Side-chain swaps in a minibinder against protocadherin-15

The target was a cadherin domain of human protocadherin-15.

Target sequence: PYLPRNLSVVEEEANAFVGQVKATDPDAGINGQVHYSLGNFNNLFRITSNGSIYTAVKLNREVRDYYELVVVATDGAVHPRHSTLTLAIKVLDIDDNSPVF

Starting binder sequence: SNYLTIFVEDEDGKVSKKDLEEIVKEAKDALEKKSGAKVEAEVLMENILFFMLTDYKGKTIYINGVKKAADVVDKVVKVLD

In silico complex, binder last:
Amino acid sequence: PYLPRNLSVVEEEANAFVGQVKATDPDAGINGQVHYSLGNFNNLFRITSNGSIYTAVKLNREVRDYYELVVVATDGAVHPRHSTLTLAIKVLDIDDNSPVF
Amino acid sequence: SNYLTIFVEDEDGKVSKKDLEEIVKEAKDALEKKSGAKVEAEVLMENILFFMLTDYKGKTIYINGVKKAADVVDKVVKVLD
């Protein structure tokens, strides 16, 4: 039921940047912080307080080359609300061949 | 400002969405009864159970291996211990 966002990340690199999400709360005043959490694959990915997503471990493309990662954003209001976003993440091969002059 | 978030994953994908929705409802009621908190709950991506308890100690907890409703309810409620 969600329009997936298409992201990619190279294999075999922990703490590799995958992408960033941003959820905003138009009703939040000065304290309108949004909290992010992952709904799945929390052993393979991590999300920061500002919505940046990184690999938590070295991914192995031969094991799995595609993930649908669920991100949940929750506002800090007295009556918290939440929203979800599904990210399509493709695992890319590391290219060891560098250009030569 | 404090809420407890619980994710329970049906790793095998063998529990139907209809059964997961029944499990979520039963677990929600049990959590509200034991905690006294208002609980929001739903099924995400047809295989992830999500629970949020307001006015509760803020943290996120992951539970894997959803196979039967009774096991899920027991595991989810045990988080409050």
């Amino acid at each position: 039921p969600y329009l997936p966002r298409n992201l990619s990340v190279v294999e075999e690199e922990a703490n590799a940047f995958v992408g960033q999400v941003k959820a905003t709360d138009p009703d939040a005043g000065i304290n309108g912080q949004v909290h992010y959490s992952l709904g799945n694959f929390n052993n393979l990915f991590r999300i920061t307080s500002n919505g940046s997503i990184y690999t938590a471990v070295k991914l192995n493309r031969e094991v799995r080359d595609y993930y649908e990662l669920v991100v949940v954003a929750t506002d800090g209001a007295v009556h918290p609300r939440h929203s979800t976003l599904t990210l399509a993440i493709k695992v890319l091969d590391i290219d060891d061949n560098s250009p030569v002059f | 400002s404090n809420y407890l978030t619980i994710f329970v994953e049906d790793e095998d994908g063998k529990v139907s969405k209809k059964d997961l929705e029944e499990i979520v409802k039963e677990a929600k009621d049990a959590l509200e009864k034991k905690s006294g908190a208002k609980v929001e709950a739903e099924v995400l991506m047809e295989n992830i159970l999500f629970f949020m308890l307001t006015d509760y100690k803020g943290k996120t907890i992951y539970i894997n291996g959803v196979k039967k409703a009774a096991d899920v309810v027991d595991k989810v409620v045990k988080v409050l211990d």

Nothing was measured at the bench; the structures and the effects on binding were all computed predictions.

The first step was T54S, in the binder's third strand, where the threonine rested against target P80. Compared with the starting design, the initial baseline, it was predicted to reduce affinity sharply. The variant could not be placed on the target with confidence. Serine lacks threonine's methyl group, so poorer packing on the proline or a less stable strand may have been responsible.

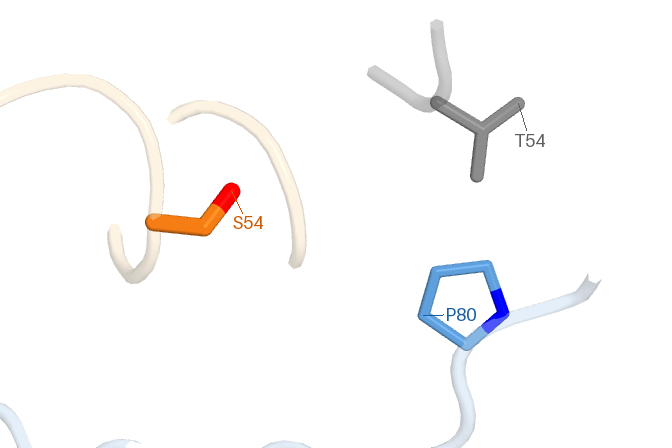
T54S laid onto the earlier pose beside target P80, with the old side chain gray, the new one orange and target residues blue. Throughout, dashed lines are the polar contacts of just the one model drawn; the text follows the consensus of the predictions, so the two can differ.

Next came F7L+T54F. Binder F7, in the first strand, lay across target S37, L38, G39 and V72, while T54 met target P80. Scored against the target, the variant showed a large loss in predicted affinity. No reliable pose emerged, and the cost of removing one ring could not be separated from that of adding another.

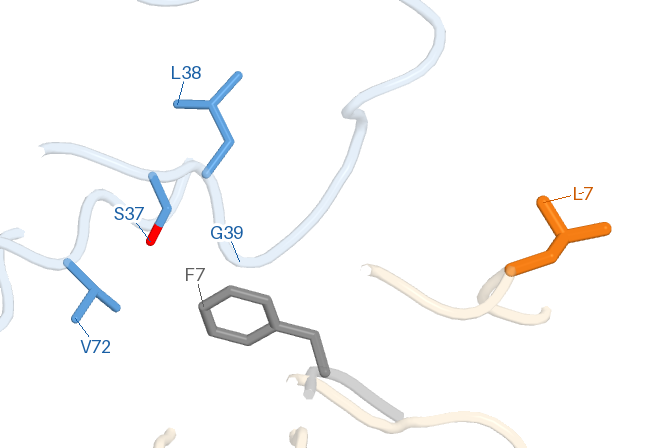
F7L laid onto the earlier pose, with target S37, L38, G39 and V72.

M45P changed a second-strand methionine that touched target V70 and T86. With this swap, the model suggested, the binder might well bind more avidly, and it became the baseline. The proline sat against target T84, and neighboring binder E46 now reached target V70 and E68, although binder Y62 stopped packing on target L38. Proline restricts the backbone and may have settled the adjoining loop against the target, even at the price of bringing two negative charges together.

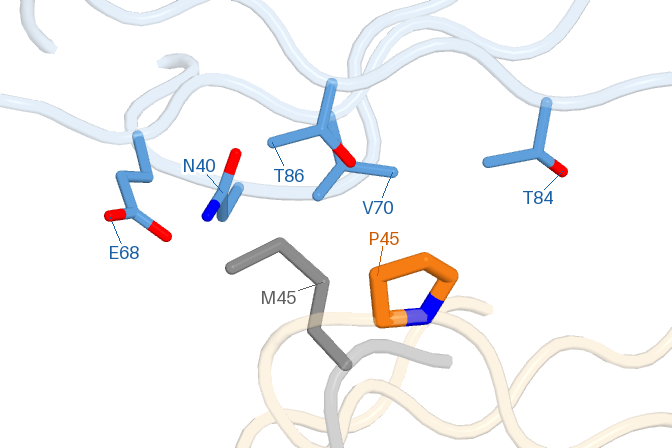
M45P with target N40, E68, V70, T84 and T86.

P45Y+F50L replaced that proline, on target T84, and a third-strand phenylalanine lying on target V72 and H82. The predicted effect was weaker binding, so the baseline stood. Y45 hydrogen-bonded to target E68 and packed against it and V70, but binder E46 lost its contacts, and L50 kept only target H82. Either the altered loop or the uncovered valine could have accounted for the loss.

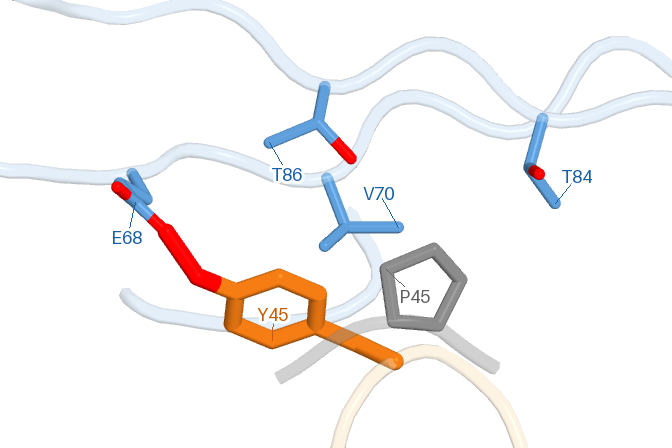
P45Y with target E68, V70, T84 and T86.

S35T+I48T paired a swap in the binder's first helix, at a serine with no lasting target contact, with one in the third strand, where I48 covered target G39, N40 and V70. Under these swaps the modelled interface became weaker, and neither was kept. T48 reached only G39, and binder M52 came away from target T74. The smaller, more polar residue at 48 was the likelier cause, though it was not tested alone.

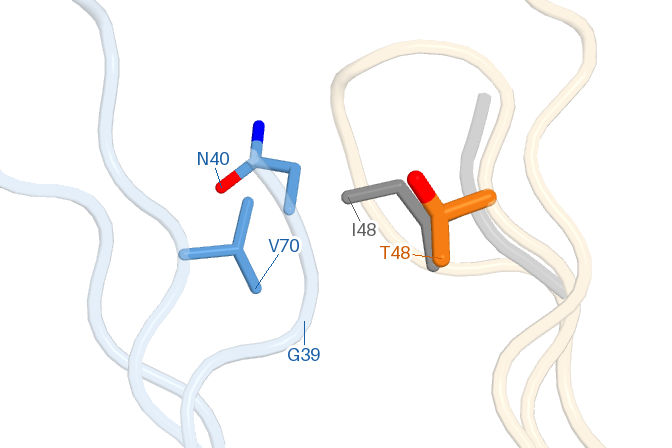
I48T with target G39, N40 and V70.

F50S exchanged the binder ring over target V72 and H82 for a serine. Carrying it, the computed complex appeared far less stable than the baseline. There was no trustworthy pose to inspect, but a small polar side chain presumably could not cover the valine and histidine as the ring had.

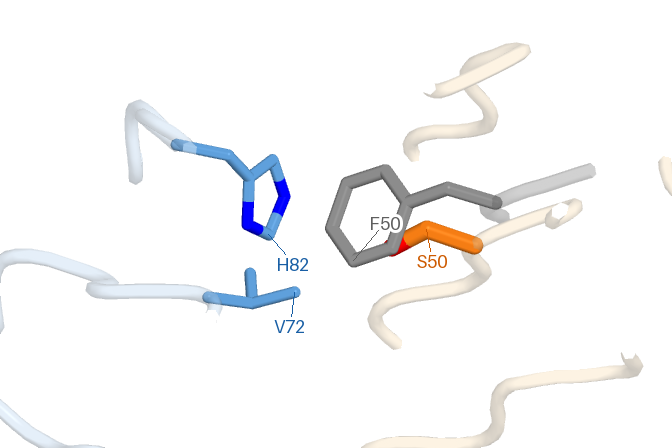
F50S with target V72 and H82.

The next step was E46K+Y62H. Binder E46, in a loop, touched target V70 and the like-charged E68; Y62, in the fourth strand, hydrogen-bonded to the backbone of target L38 and leaned on N42. The pair was predicted to enhance affinity over the baseline and was carried forward. K46 kept the packing and formed a salt bridge with E68, while H62 retained the tyrosine's contacts and added a hydrogen bond to N42. Turning repulsion into attraction was an appealing explanation, but either swap or both could have supplied the gain.

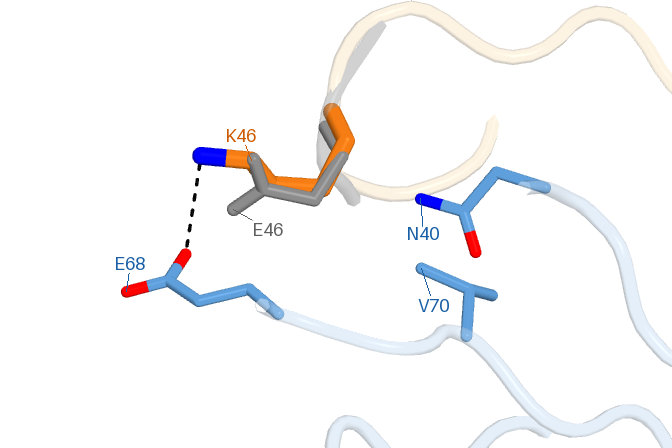
E46K with target N40, E68 and V70.

M52N altered a third-strand methionine spanning target T74 and P80. The variant showed essentially no change in computed affinity and was not adopted. The asparagine only grazed T74, which suggested that the methionine's packing contributed little in this background.

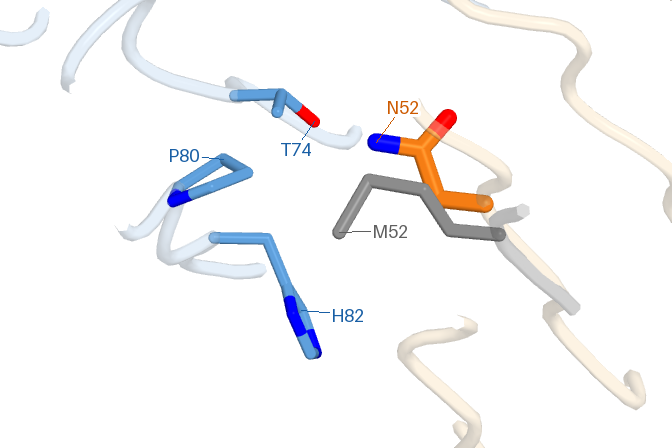
M52N with target T74, P80 and H82.

Y3Q concerned the same patch, since binder Y3, in the first strand, also lay against target T74 and P80. With glutamine there, the binder was expected to hold the target more avidly, and this became the baseline. Q3 hydrogen-bonded to target T74 and the backbone of D75, and binder H62 picked up packing on target G39. The polar groups here seemed better served by an amide than by a ring laid over them.

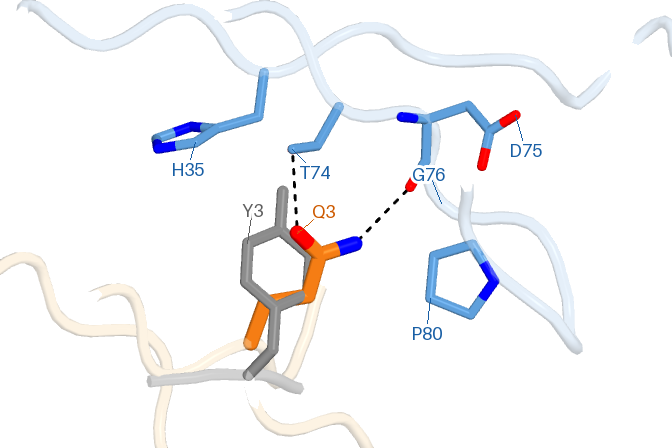
Y3Q with target H35, T74, D75, G76 and P80.

In E9Y+H62T, the outgoing first-strand glutamate touched target N40, and the histidine bonded to the target L38 backbone while resting on G39 and N42. The expected effect was that binding weakened, and the pair was dropped. Y9 stayed on N40 and added a hydrogen bond to the backbone of target F41; T62 held N42 but lost L38 and G39. Farther off, binder Q3 lost its bond to target T74, and binder E40 let go of target H82. Threonine may have been too short to reach L38, though this step could not separate the swaps.

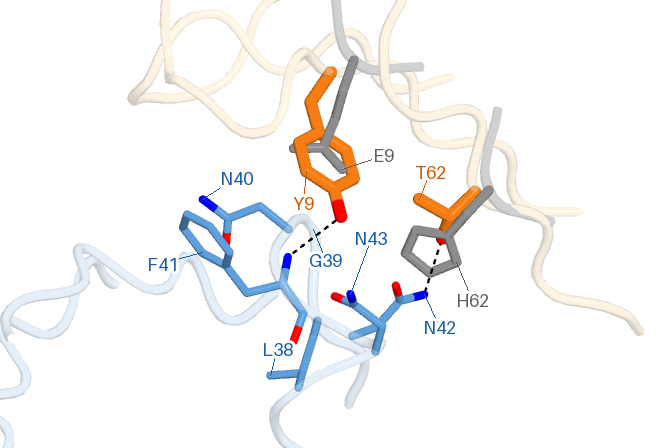
E9Y+H62T with target L38, G39, N40, F41, N42 and N43.

F7D put an aspartate in place of the binder ring spanning target S37, L38, G39 and V72. Under it, the predicted interface became much weaker. D7 merely brushed target G39 and N40, and binder Q3, E9 and E40 each lost a contact, while T5 and L44 gained some packing. A short, charged side chain was probably costly to bury and left the ring's footprint bare.

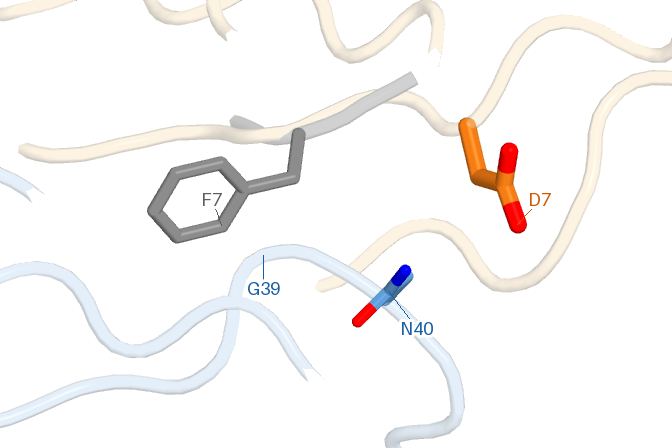
F7D with target G39 and N40, the old binder laid onto the new pose.

F7M replaced the same ring, on the same target residues, with methionine. The modelled complex appeared much less stable than the baseline. M7 kept only target V72, and binder Q3 lost its bond to target T74. Hydrophobicity alone was apparently not enough: the S37 to G39 stretch seemed to need a broad, flat face, consistent with the aspartate and leucine variants.

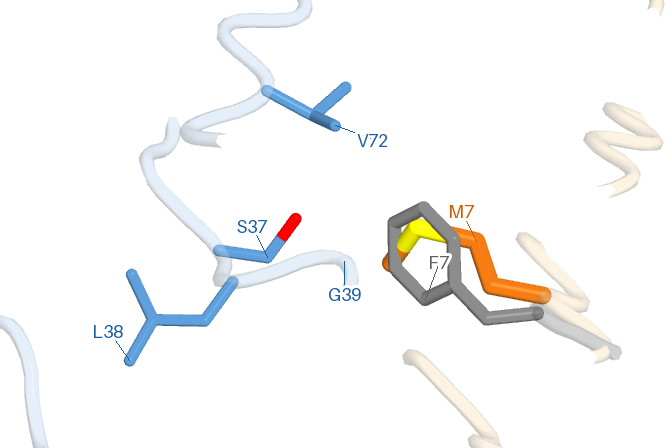
F7M with target S37, L38, G39 and V72.

F50Y added a hydroxyl to the binder ring that by now touched target V72, T74 and H82. It was predicted to leave affinity about where it was, and the baseline kept phenylalanine. Y50 still covered V72 and H82, although both it and binder M52 lost T74. Set beside the leucine and serine variants, this suggested that an aromatic ring over V72 and H82 was what counted.

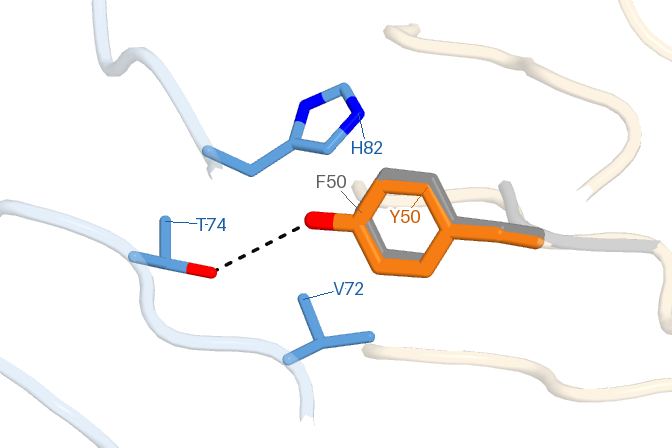
F50Y with target V72, T74 and H82.

M52K returned to the binder methionine on target T74 and P80. This variant came out with a large loss in predicted affinity. K52 kept P80 alone, binder Q3 lost its hydrogen bonds to target T74 and D75, and binder T54 left P80. Since asparagine had been tolerated, the trouble was probably a long, charged side chain disturbing its neighbors, although asparagine was tried before Q3 was present.

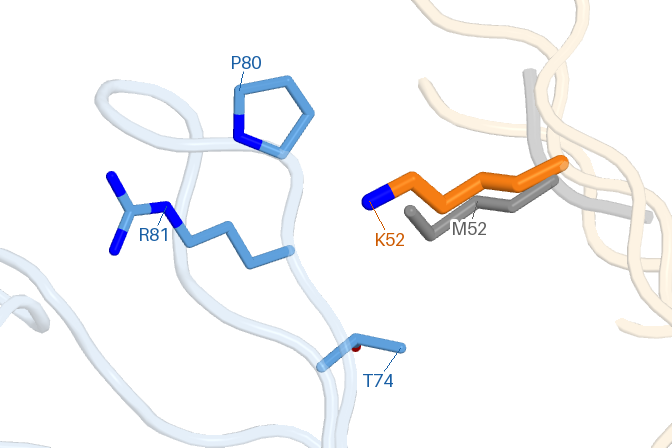
M52K with target T74, P80 and R81.

E40H changed a second-strand glutamate that hydrogen-bonded to target H82 and packed against it. With histidine, the prediction went, the binder might well bind less avidly, so the glutamate stayed. H40 made only glancing contact with target P80, and binder H62 slipped off target G39. A carboxylate was likely the better partner for the target's imidazole.

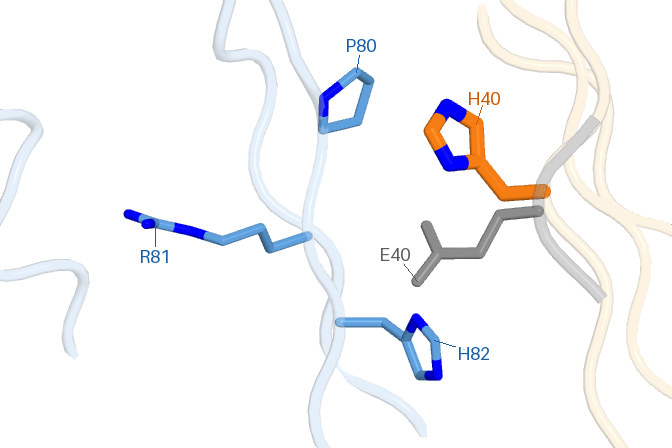
E40H with target P80, R81 and H82.

H62T was then made alone, replacing the binder histidine that bonded to the target L38 backbone and touched G39 and N42. The computed effect was far weaker binding. The binder took up a different pose, with T62 just skimming target H82. The backbone bond, which both tyrosine and histidine made, may have helped fix the binder's position. The milder loss with E9Y+H62T suggested that Y9 had partly compensated.

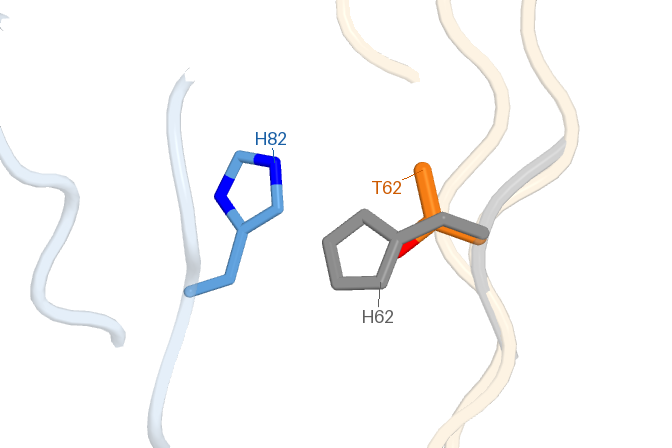
H62T with target H82, the old binder laid onto the new pose.

The best design overall carried Y3Q+M45P+E46K+Y62H. It was predicted to bind far better than the start, with a confidently modelled interface.

Final binder sequence: SNQLTIFVEDEDGKVSKKDLEEIVKEAKDALEKKSGAKVEAEVLPKNILFFMLTDYKGKTIHINGVKKAADVVDKVVKVLD

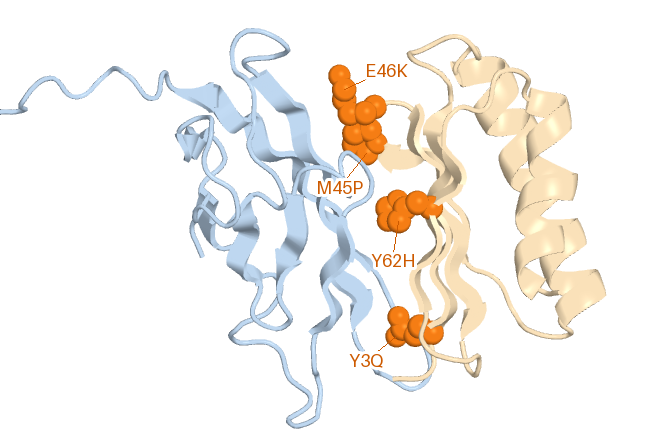
The whole final complex, target pale blue and binder pale orange, with side chains that differ from the start as orange spheres.

The predictions favored a binder built around aromatic rings: phenylalanine at 7 across target S37 to G39 and V72, and phenylalanine or tyrosine at 50 over target V72 and H82. Around these they favored isoleucine at 48, threonine at 54 against target P80, and proline at 45 beside target T84. The preferred polar partners were glutamine at 3 for target T74 and D75, glutamate at 40 for target H82 (which the unvaried binder E42 also engaged) and, introduced together, lysine at 46 for target E68 and histidine at 62 for the target L38 backbone and N42. Binder position 52 accepted methionine or, where tested, asparagine. The predictions argued against giving up either ring, shortening the side chains at 54, 62 and probably 48, and placing histidine at 40 or lysine at 52.